# Reshaping a Minibinder for a Bacillota DUF4268 Protein

Target, a DUF4268 domain-containing protein from Bacillota: MINLGTLKEIKDLREVWPHEARDFTPWLAKNISILGDEVCIDISIEETESSVGDFNVDIFATDADTGKKIIIENQLEETDHDHLGKLITYASGKSADLVILLVRKARPEHRAAIEWLNNHTDEGVGFILCEIKVFKIGNSEPAPKFEIIEQPNNWIKEMKKPSGTIERTVLPKIKDMLG

Starting binder, 68 residues: NEEEEEDEMLIAIFEFMIEYWEKRLREIAARPDPDSELNRLVARTYRRWLEAAREDLEKAKARLAARQ

Computed backbone of the complex, before any changes:
Amino acid sequence: MINLGTLKEIKDLREVWPHEARDFTPWLAKNISILGDEVCIDISIEETESSVGDFNVDIFATDADTGKKIIIENQLEETDHDHLGKLITYASGKSADLVILLVRKARPEHRAAIEWLNNHTDEGVGFILCEIKVFKIGNSEPAPKFEIIEQPNNWIKEMKKPSGTIERTVLPKIKDMLG
Amino acid sequence: NEEEEEDEMLIAIFEFMIEYWEKRLREIAARPDPDSELNRLVARTYRRWLEAAREDLEKAKARLAARQ
């Protein structure tokens, strides 16, 4: 007879990653495909703790298929709005085509801000708000799970289009290749 | 009620974003080369966002006042 386990959330992420910068960010960089699978992007890490303008980003990466620039910023501890301000700065400088904010728990005001930004940013930049949770079954090893809370309108449809759709960097590259 | 709570939340986050962008514009103006191409681009983006956010802030405030 097969015994079914009970899924249990580890709510204090410090049990898994005691420090965000020393433990979580390096783990994420080595395991980026778990996030990539959730957002449906083949994410290629370029730098950790990368300088963008006057700010350091936790992870700078690219979409391996399109070359789009991706910035990932982690906010696993409950803090003020500082990380939202950083995301806005990255997008305004055109330093990223996609900005991902990873949080332990999405706050309603941050969700509202991300939604507003996706509706008011017309330079081909998208924002994703994503939660990170950790689960186990009995005494199993902990298992991370990402969950998209907010994303650009038509995000999944846009990602499934043939190459060269709507991506400003992709269109010029395709024309150059064909030329 | 839920509509009043949503408008109160929107007002709070818009006020935060507006204050943040205003702070960033002051910081850019204080840089040694505030008129560089990158600084101009960033400032223009912030001003566009400020205009839109201020409009939406006033709309949220008007909705909240009308329900009271």

The site lay mainly on the target's helices, taking in H81, L84, G85, I88, T89, S92, G93, P108, E109, A113, W116 and H120, with loop residues alongside. The binder faced it with two helices. Mutations always belong to the binder, and residues numbered above 68 to the target. Every structure and effect described here was computed, with nothing measured in a laboratory.

## 1. R48N

R48, in helix 2, only grazed the target's D122 and E123. Computed binding was essentially unchanged, and the starting sequence remained the working design. Asparagine found no lasting partner, so the arginine's charge probably contributed little.

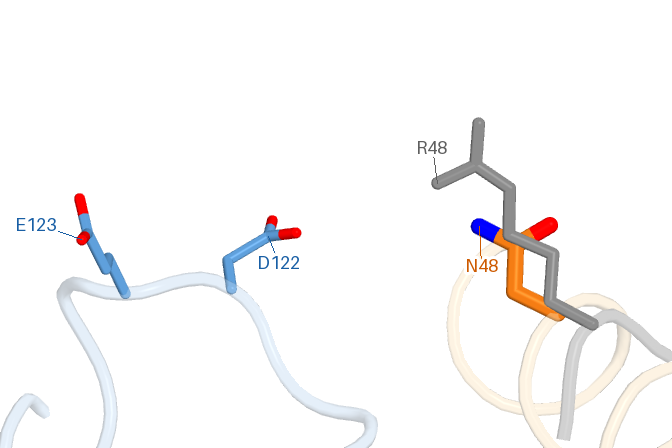
R48N beside target D122 and E123, with the old side chain gray, the new one orange and target residues blue. Only one of the repeated predictions is pictured each time, with dashes for its possible hydrogen bonds; only those that persist from model to model count as bonds in the text.

## 2. F16M + D56E

F16, in helix 1, rested against H81 and L84, while D56, in helix 2, hydrogen-bonded to W116. Computed binding fell sharply, and the variant was discarded. It could not be placed reliably on the target. Losing a flat ring or disturbing the hydrogen bond could have been responsible.

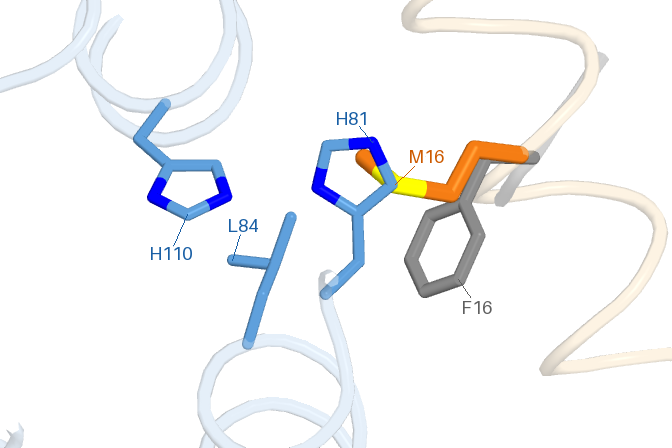
F16M, overlaid on the earlier pose, with target H81, L84 and H110.

## 3. L10N + Y20H + D56P

In helix 1, L10 brushed A112, and Y20 lay on G85 and hydrogen-bonded to its backbone. D56 held its bond to W116. The predicted effect was strongly negative, and none of the mutations was kept. No dependable complex emerged. Proline disrupts helices, making it a plausible but unproven culprit.

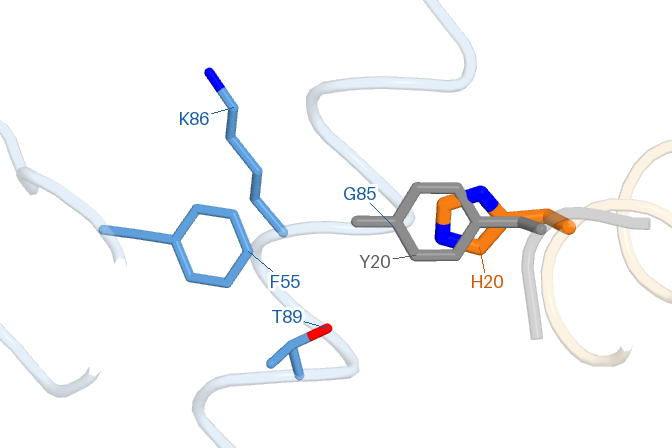
Y20H near target F55, G85, K86 and T89.

## 4. M9T + R31N + L38A

M9, in helix 1, touched P108 and E109. Loop residue R31 formed a salt bridge with target D54, and L38, in helix 2, met G93. Predicted affinity held steady, and the working design stood. T9 still reached E109, while N31 and A38 lost contact. The old contacts may have been dispensable, or offset by new ones from binder M17 to I88 and Y46 to S92.

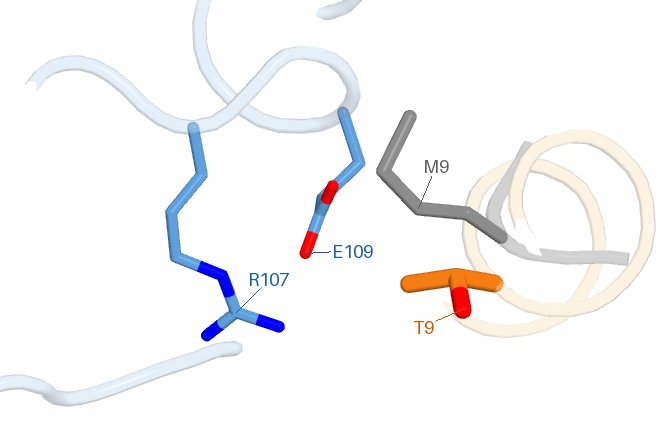
M9T with target R107 and E109, the old binder overlaid on the new pose.

## 5. Y20F + R31H

These mutations removed the Y20 hydroxyl near G85 and the R31 side chain that paired with target D54. The predicted effect was neutral, so neither was adopted. The binder shifted, with F20 settling against I88 and H31 unengaged. Nonpolar contact may have compensated for the lost polar bonds.

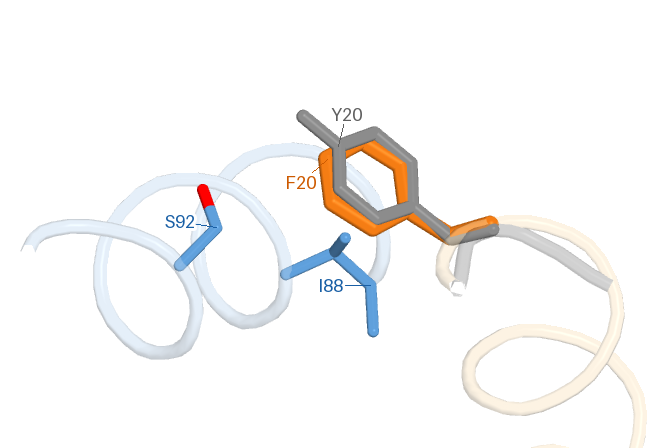
Y20F with target I88 and S92, the old binder overlaid on the new pose.

## 6. F14Y + R31E + T45V

F14, in helix 1, leaned on W116, R31 paired with target D54, and T45, in helix 2, touched S92. Computed binding went down, and the variant was dropped. Its placement was uncertain. Glutamate might have repelled D54, although adding a hydroxyl at 14 or removing one at 45 could also have mattered.

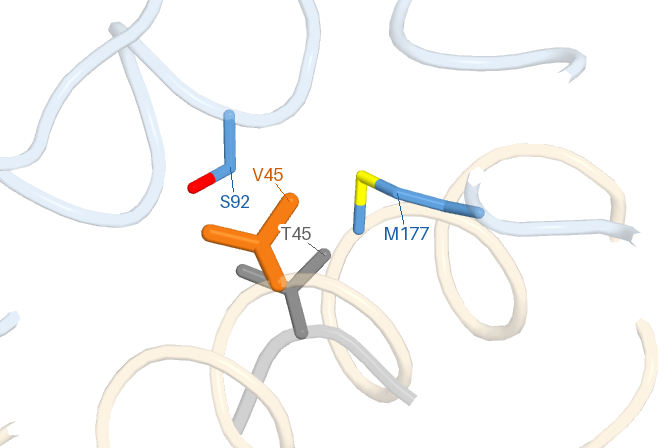
T45V with target S92 and M177.

## 7. I13V + F16W

In helix 1, I13 contacted E109 and A113, and F16 covered H81 and L84. The pair was expected to enhance affinity and became the working design. Both new residues kept the same partners, and binder M17 gained contact with W116. Tryptophan's broader ring may have covered its patch more fully, though the two mutations were not separated.

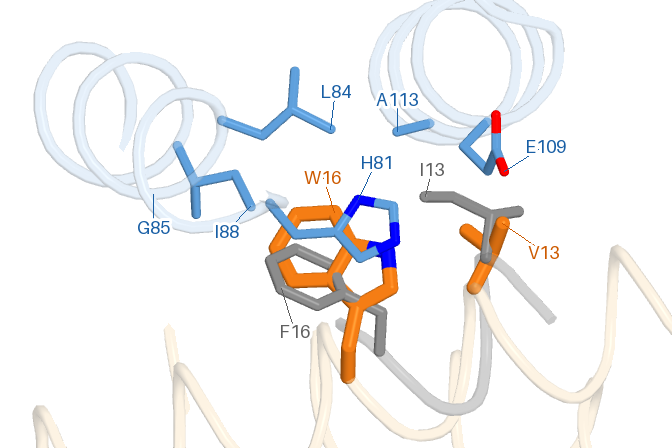
F16W and I13V with target H81, L84, G85, I88, E109 and A113.

## 8. L10I + Y20R + A52E

L10 skimmed A112, and Y20 now hydrogen-bonded to T89 as well as G85. A52, in helix 2, sat against W116. Computed binding dropped steeply, and the variant was set aside. With no trustworthy pose, the cause remained open, but two charges had entered closely fitted positions where shedding water would likely be costly.

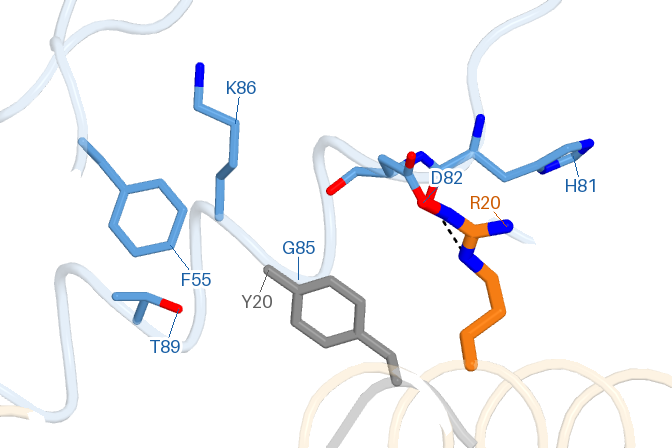
Y20R among target F55, H81, D82, G85, K86 and T89.

## 9. Y20Q

Y20, with its ring on G85 and bonds to G85 and T89, was changed alone. The predicted effect was negative, and tyrosine stayed. Q20 barely reached D82. Binder K23 gained a salt bridge to D82, but M9 lost P108 and E109, and Y46 stopped resting on S92. Glycine leaves a flat opening on a helix, which a ring probably filled better than a flexible amide.

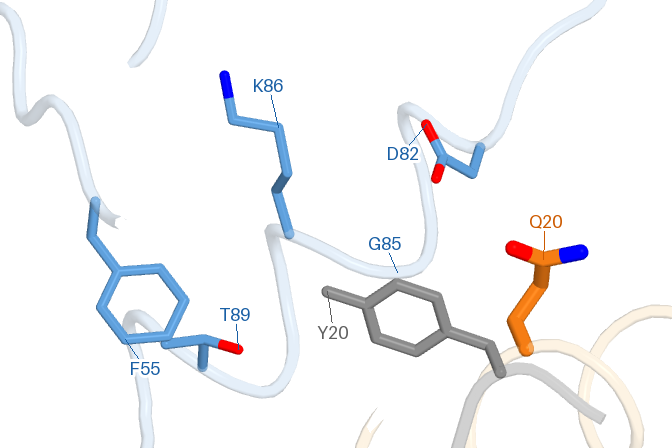
Y20Q among target F55, D82, G85, K86 and T89.

## 10. R24Y + T45Q + D56F

R24, in helix 1, paired with target D54 and touched target F55. T45 hydrogen-bonded to the S92 backbone, and D56 to W116. The combination was expected to reduce affinity and was not retained. The binder moved: F56 met W116, but Y24 and Q45 made only glancing contacts, and M17 left W116. The added bulk apparently did not repay the lost polar interactions.

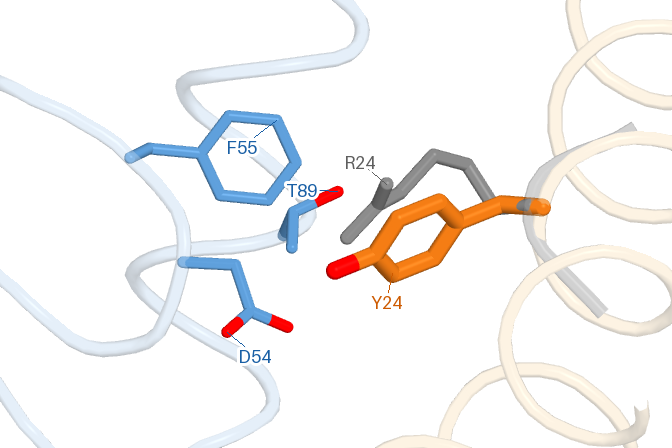
R24Y with target D54, F55 and T89.

## 11. L10K + V13I

L10 lay at the margin near A112, while V13 touched E109 and A113. Computed binding hardly moved, and the working design was unaltered. K10 had no stable partner, and I13 contacted H81 and E109. Restoring isoleucine at little apparent cost suggested that F16W had driven the earlier gain, although L10K clouded the comparison.

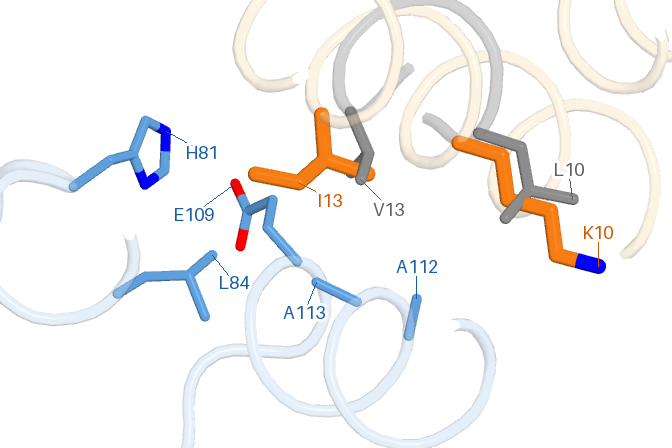
V13I and L10K with target H81, L84, E109, A112 and A113.

## 12. W49Q

W49, in helix 2, nestled among I88, S92, W116 and L117 and hydrogen-bonded to the H120 backbone. Predicted affinity collapsed, and tryptophan was retained. The variant had no credible placement. Glutamine can donate a hydrogen bond, but it presumably could not replace the large ring bridging two target helices.

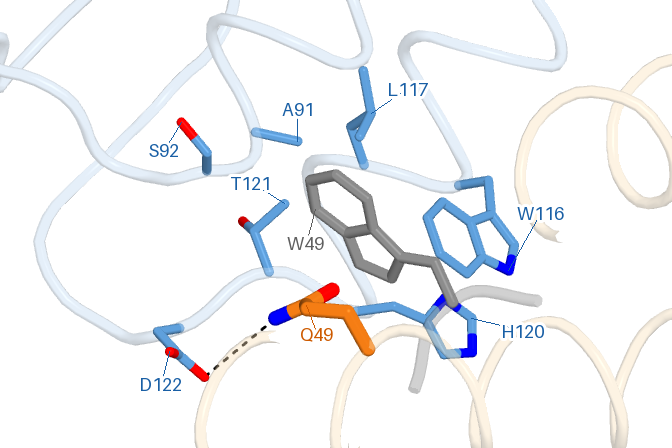
W49Q among target A91, S92, W116, L117, H120, T121 and D122.

## 13. Y20F + L38R + T45N

Y20 bonded to G85 and T89, L38 just reached G93, and T45 bonded to the S92 backbone. Computed binding went up, and all three mutations entered the working design. F20 covered G85 and I88, R38 hydrogen-bonded to S95 and the G93 backbone, and N45 preserved the S92 bond. Binder Y46 also gained a bond to S92. This richer polar network may have helped, but no single mutation could be credited.

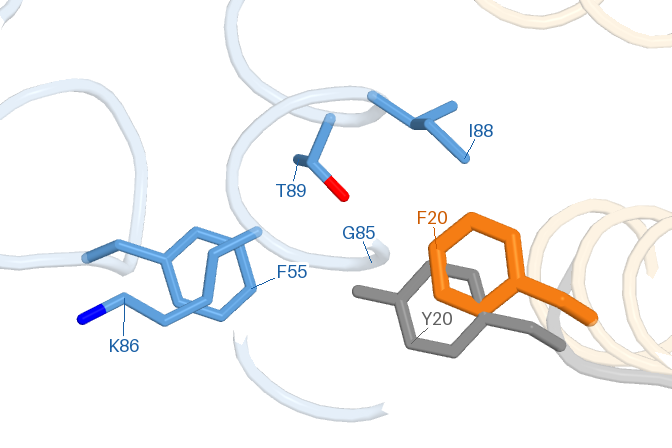
Y20F among target F55, G85, K86, I88 and T89.

## 14. M17V

M17, in helix 1, reached across to W116. The predicted effect was severely negative, so methionine remained. No reliable complex was obtained. Valine is also nonpolar, but it is shorter, branched near the backbone and less suited to helices, so it may have left a gap or strained the fold.

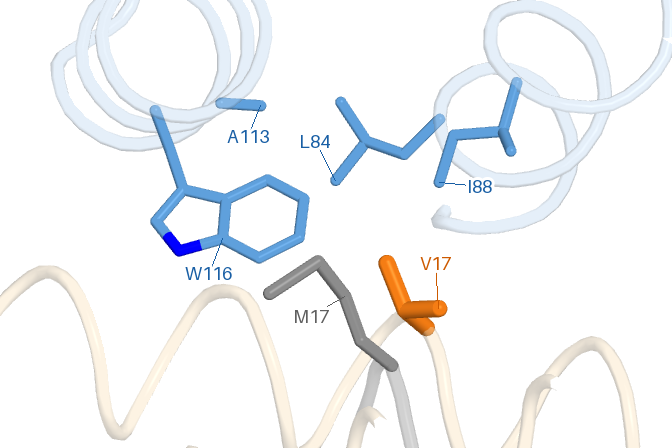
M17V with target L84, I88, A113 and W116.

## 15. W21F

W21, in helix 1, pressed against I88, W116 and L117. The mutation was expected to enhance affinity and was carried forward. F21 kept I88 and W116, and binder Y46 now reached I88, although the bonds from R31 to target D54 and from R38 to S95 disappeared. The smaller ring probably let the neighboring side chains fit more closely around I88.

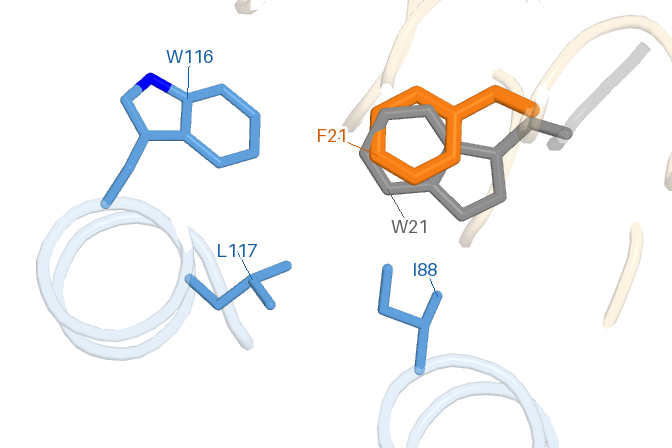
W21F with target I88, W116 and L117.

## 16. F21R + R38Q

F21 sat against I88 and W116, whereas R38 now only skirted G93 and S95. Computed binding plunged, and both mutations were abandoned. The pose was unresolved. A charge in the nonpolar center seemed a likelier cause than the change at the rim.

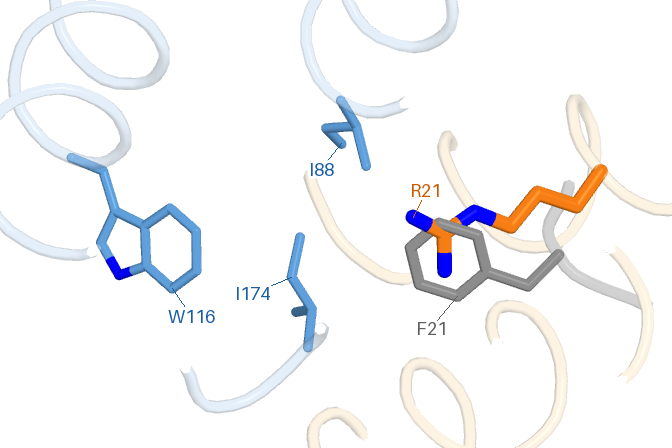
F21R with target I88, W116 and I174.

## 17. R38G

R38, loosely touching G93 and S95, lost its entire side chain. Predicted affinity stayed about level, and the working design kept arginine. G38 made no lasting contact, while binder A52 gained H120. This tolerance pointed further toward F21R as the cause of the preceding loss.

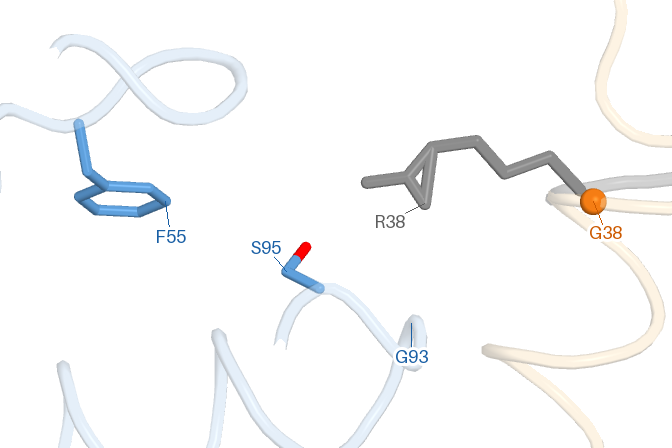
R38G with target F55, G93 and S95.

## 18. R24H + V42S + D56E

R24 now merely brushed T89. In helix 2, V42 rested on S92 and D56 hydrogen-bonded to W116. The predicted effect was positive, and the variant became the working design. H24 remained marginal, E56 lay against W116, and S42 hydrogen-bonded to S92 and the G93 backbone. Those new bonds offered a plausible explanation, though V42S was not tested alone. The presence of D56E here also cast suspicion on F16M in variant 2.

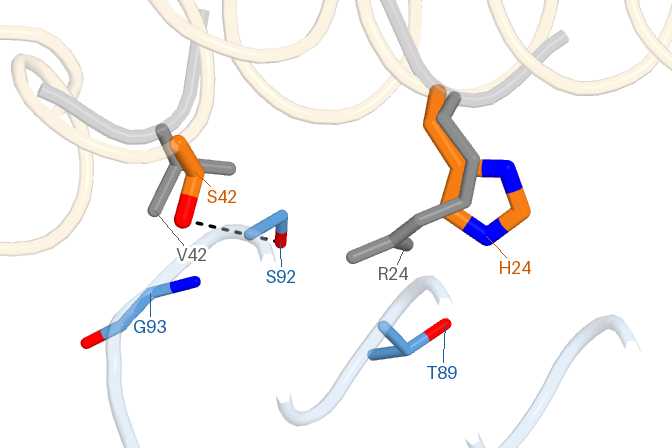
V42S and R24H with target T89, S92 and G93.

## What the target favored

The best design carried I13V + F16W + Y20F + W21F + R24H + L38R + V42S + T45N + D56E. Its predicted binding was far stronger than at the start, with a confidently modelled interface.

Final binder: NEEEEEDEMLIAVFEWMIEFFEKHLREIAARPDPDSERNRLSARNYRRWLEAAREELEKAKARLAARQ

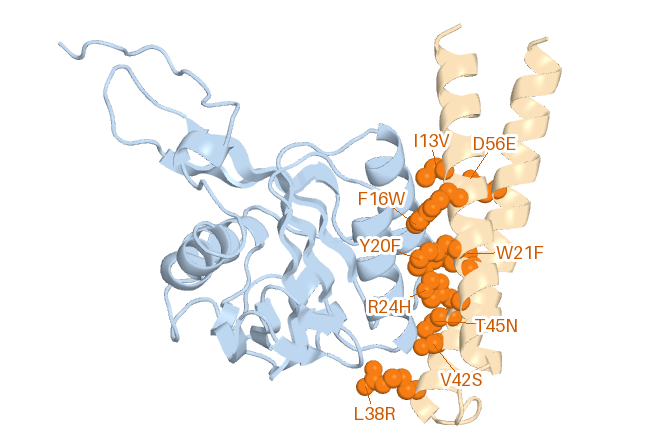
The final complex, with the target pale blue, the binder pale orange and side chains differing from the start as orange spheres.

The predictions favored a nonpolar, largely aromatic center. Binder W49 spanned I88, W116 and L117 while bonding to H120 and T121. Position 21 suited phenylalanine better than tryptophan, and position 17 suited methionine far better than valine. Rings were also favored at 20, over G85 and I88, and at 16, over H81 and L84. Binder F14, A52 and A53 flanked W116.

Around target S92 and G93, the predictions favored hydrogen-bonding side chains such as binder S42, N45 and Y46, though the evidence came from combined mutations. Binder positions 10, 31, 38 and 48 appeared more tolerant. The changes to avoid, on these predictions, were glutamine in place of the rings at 20 or 49, valine at 17 and, less certainly, charges at 20, 21 or 52 and proline within a helix.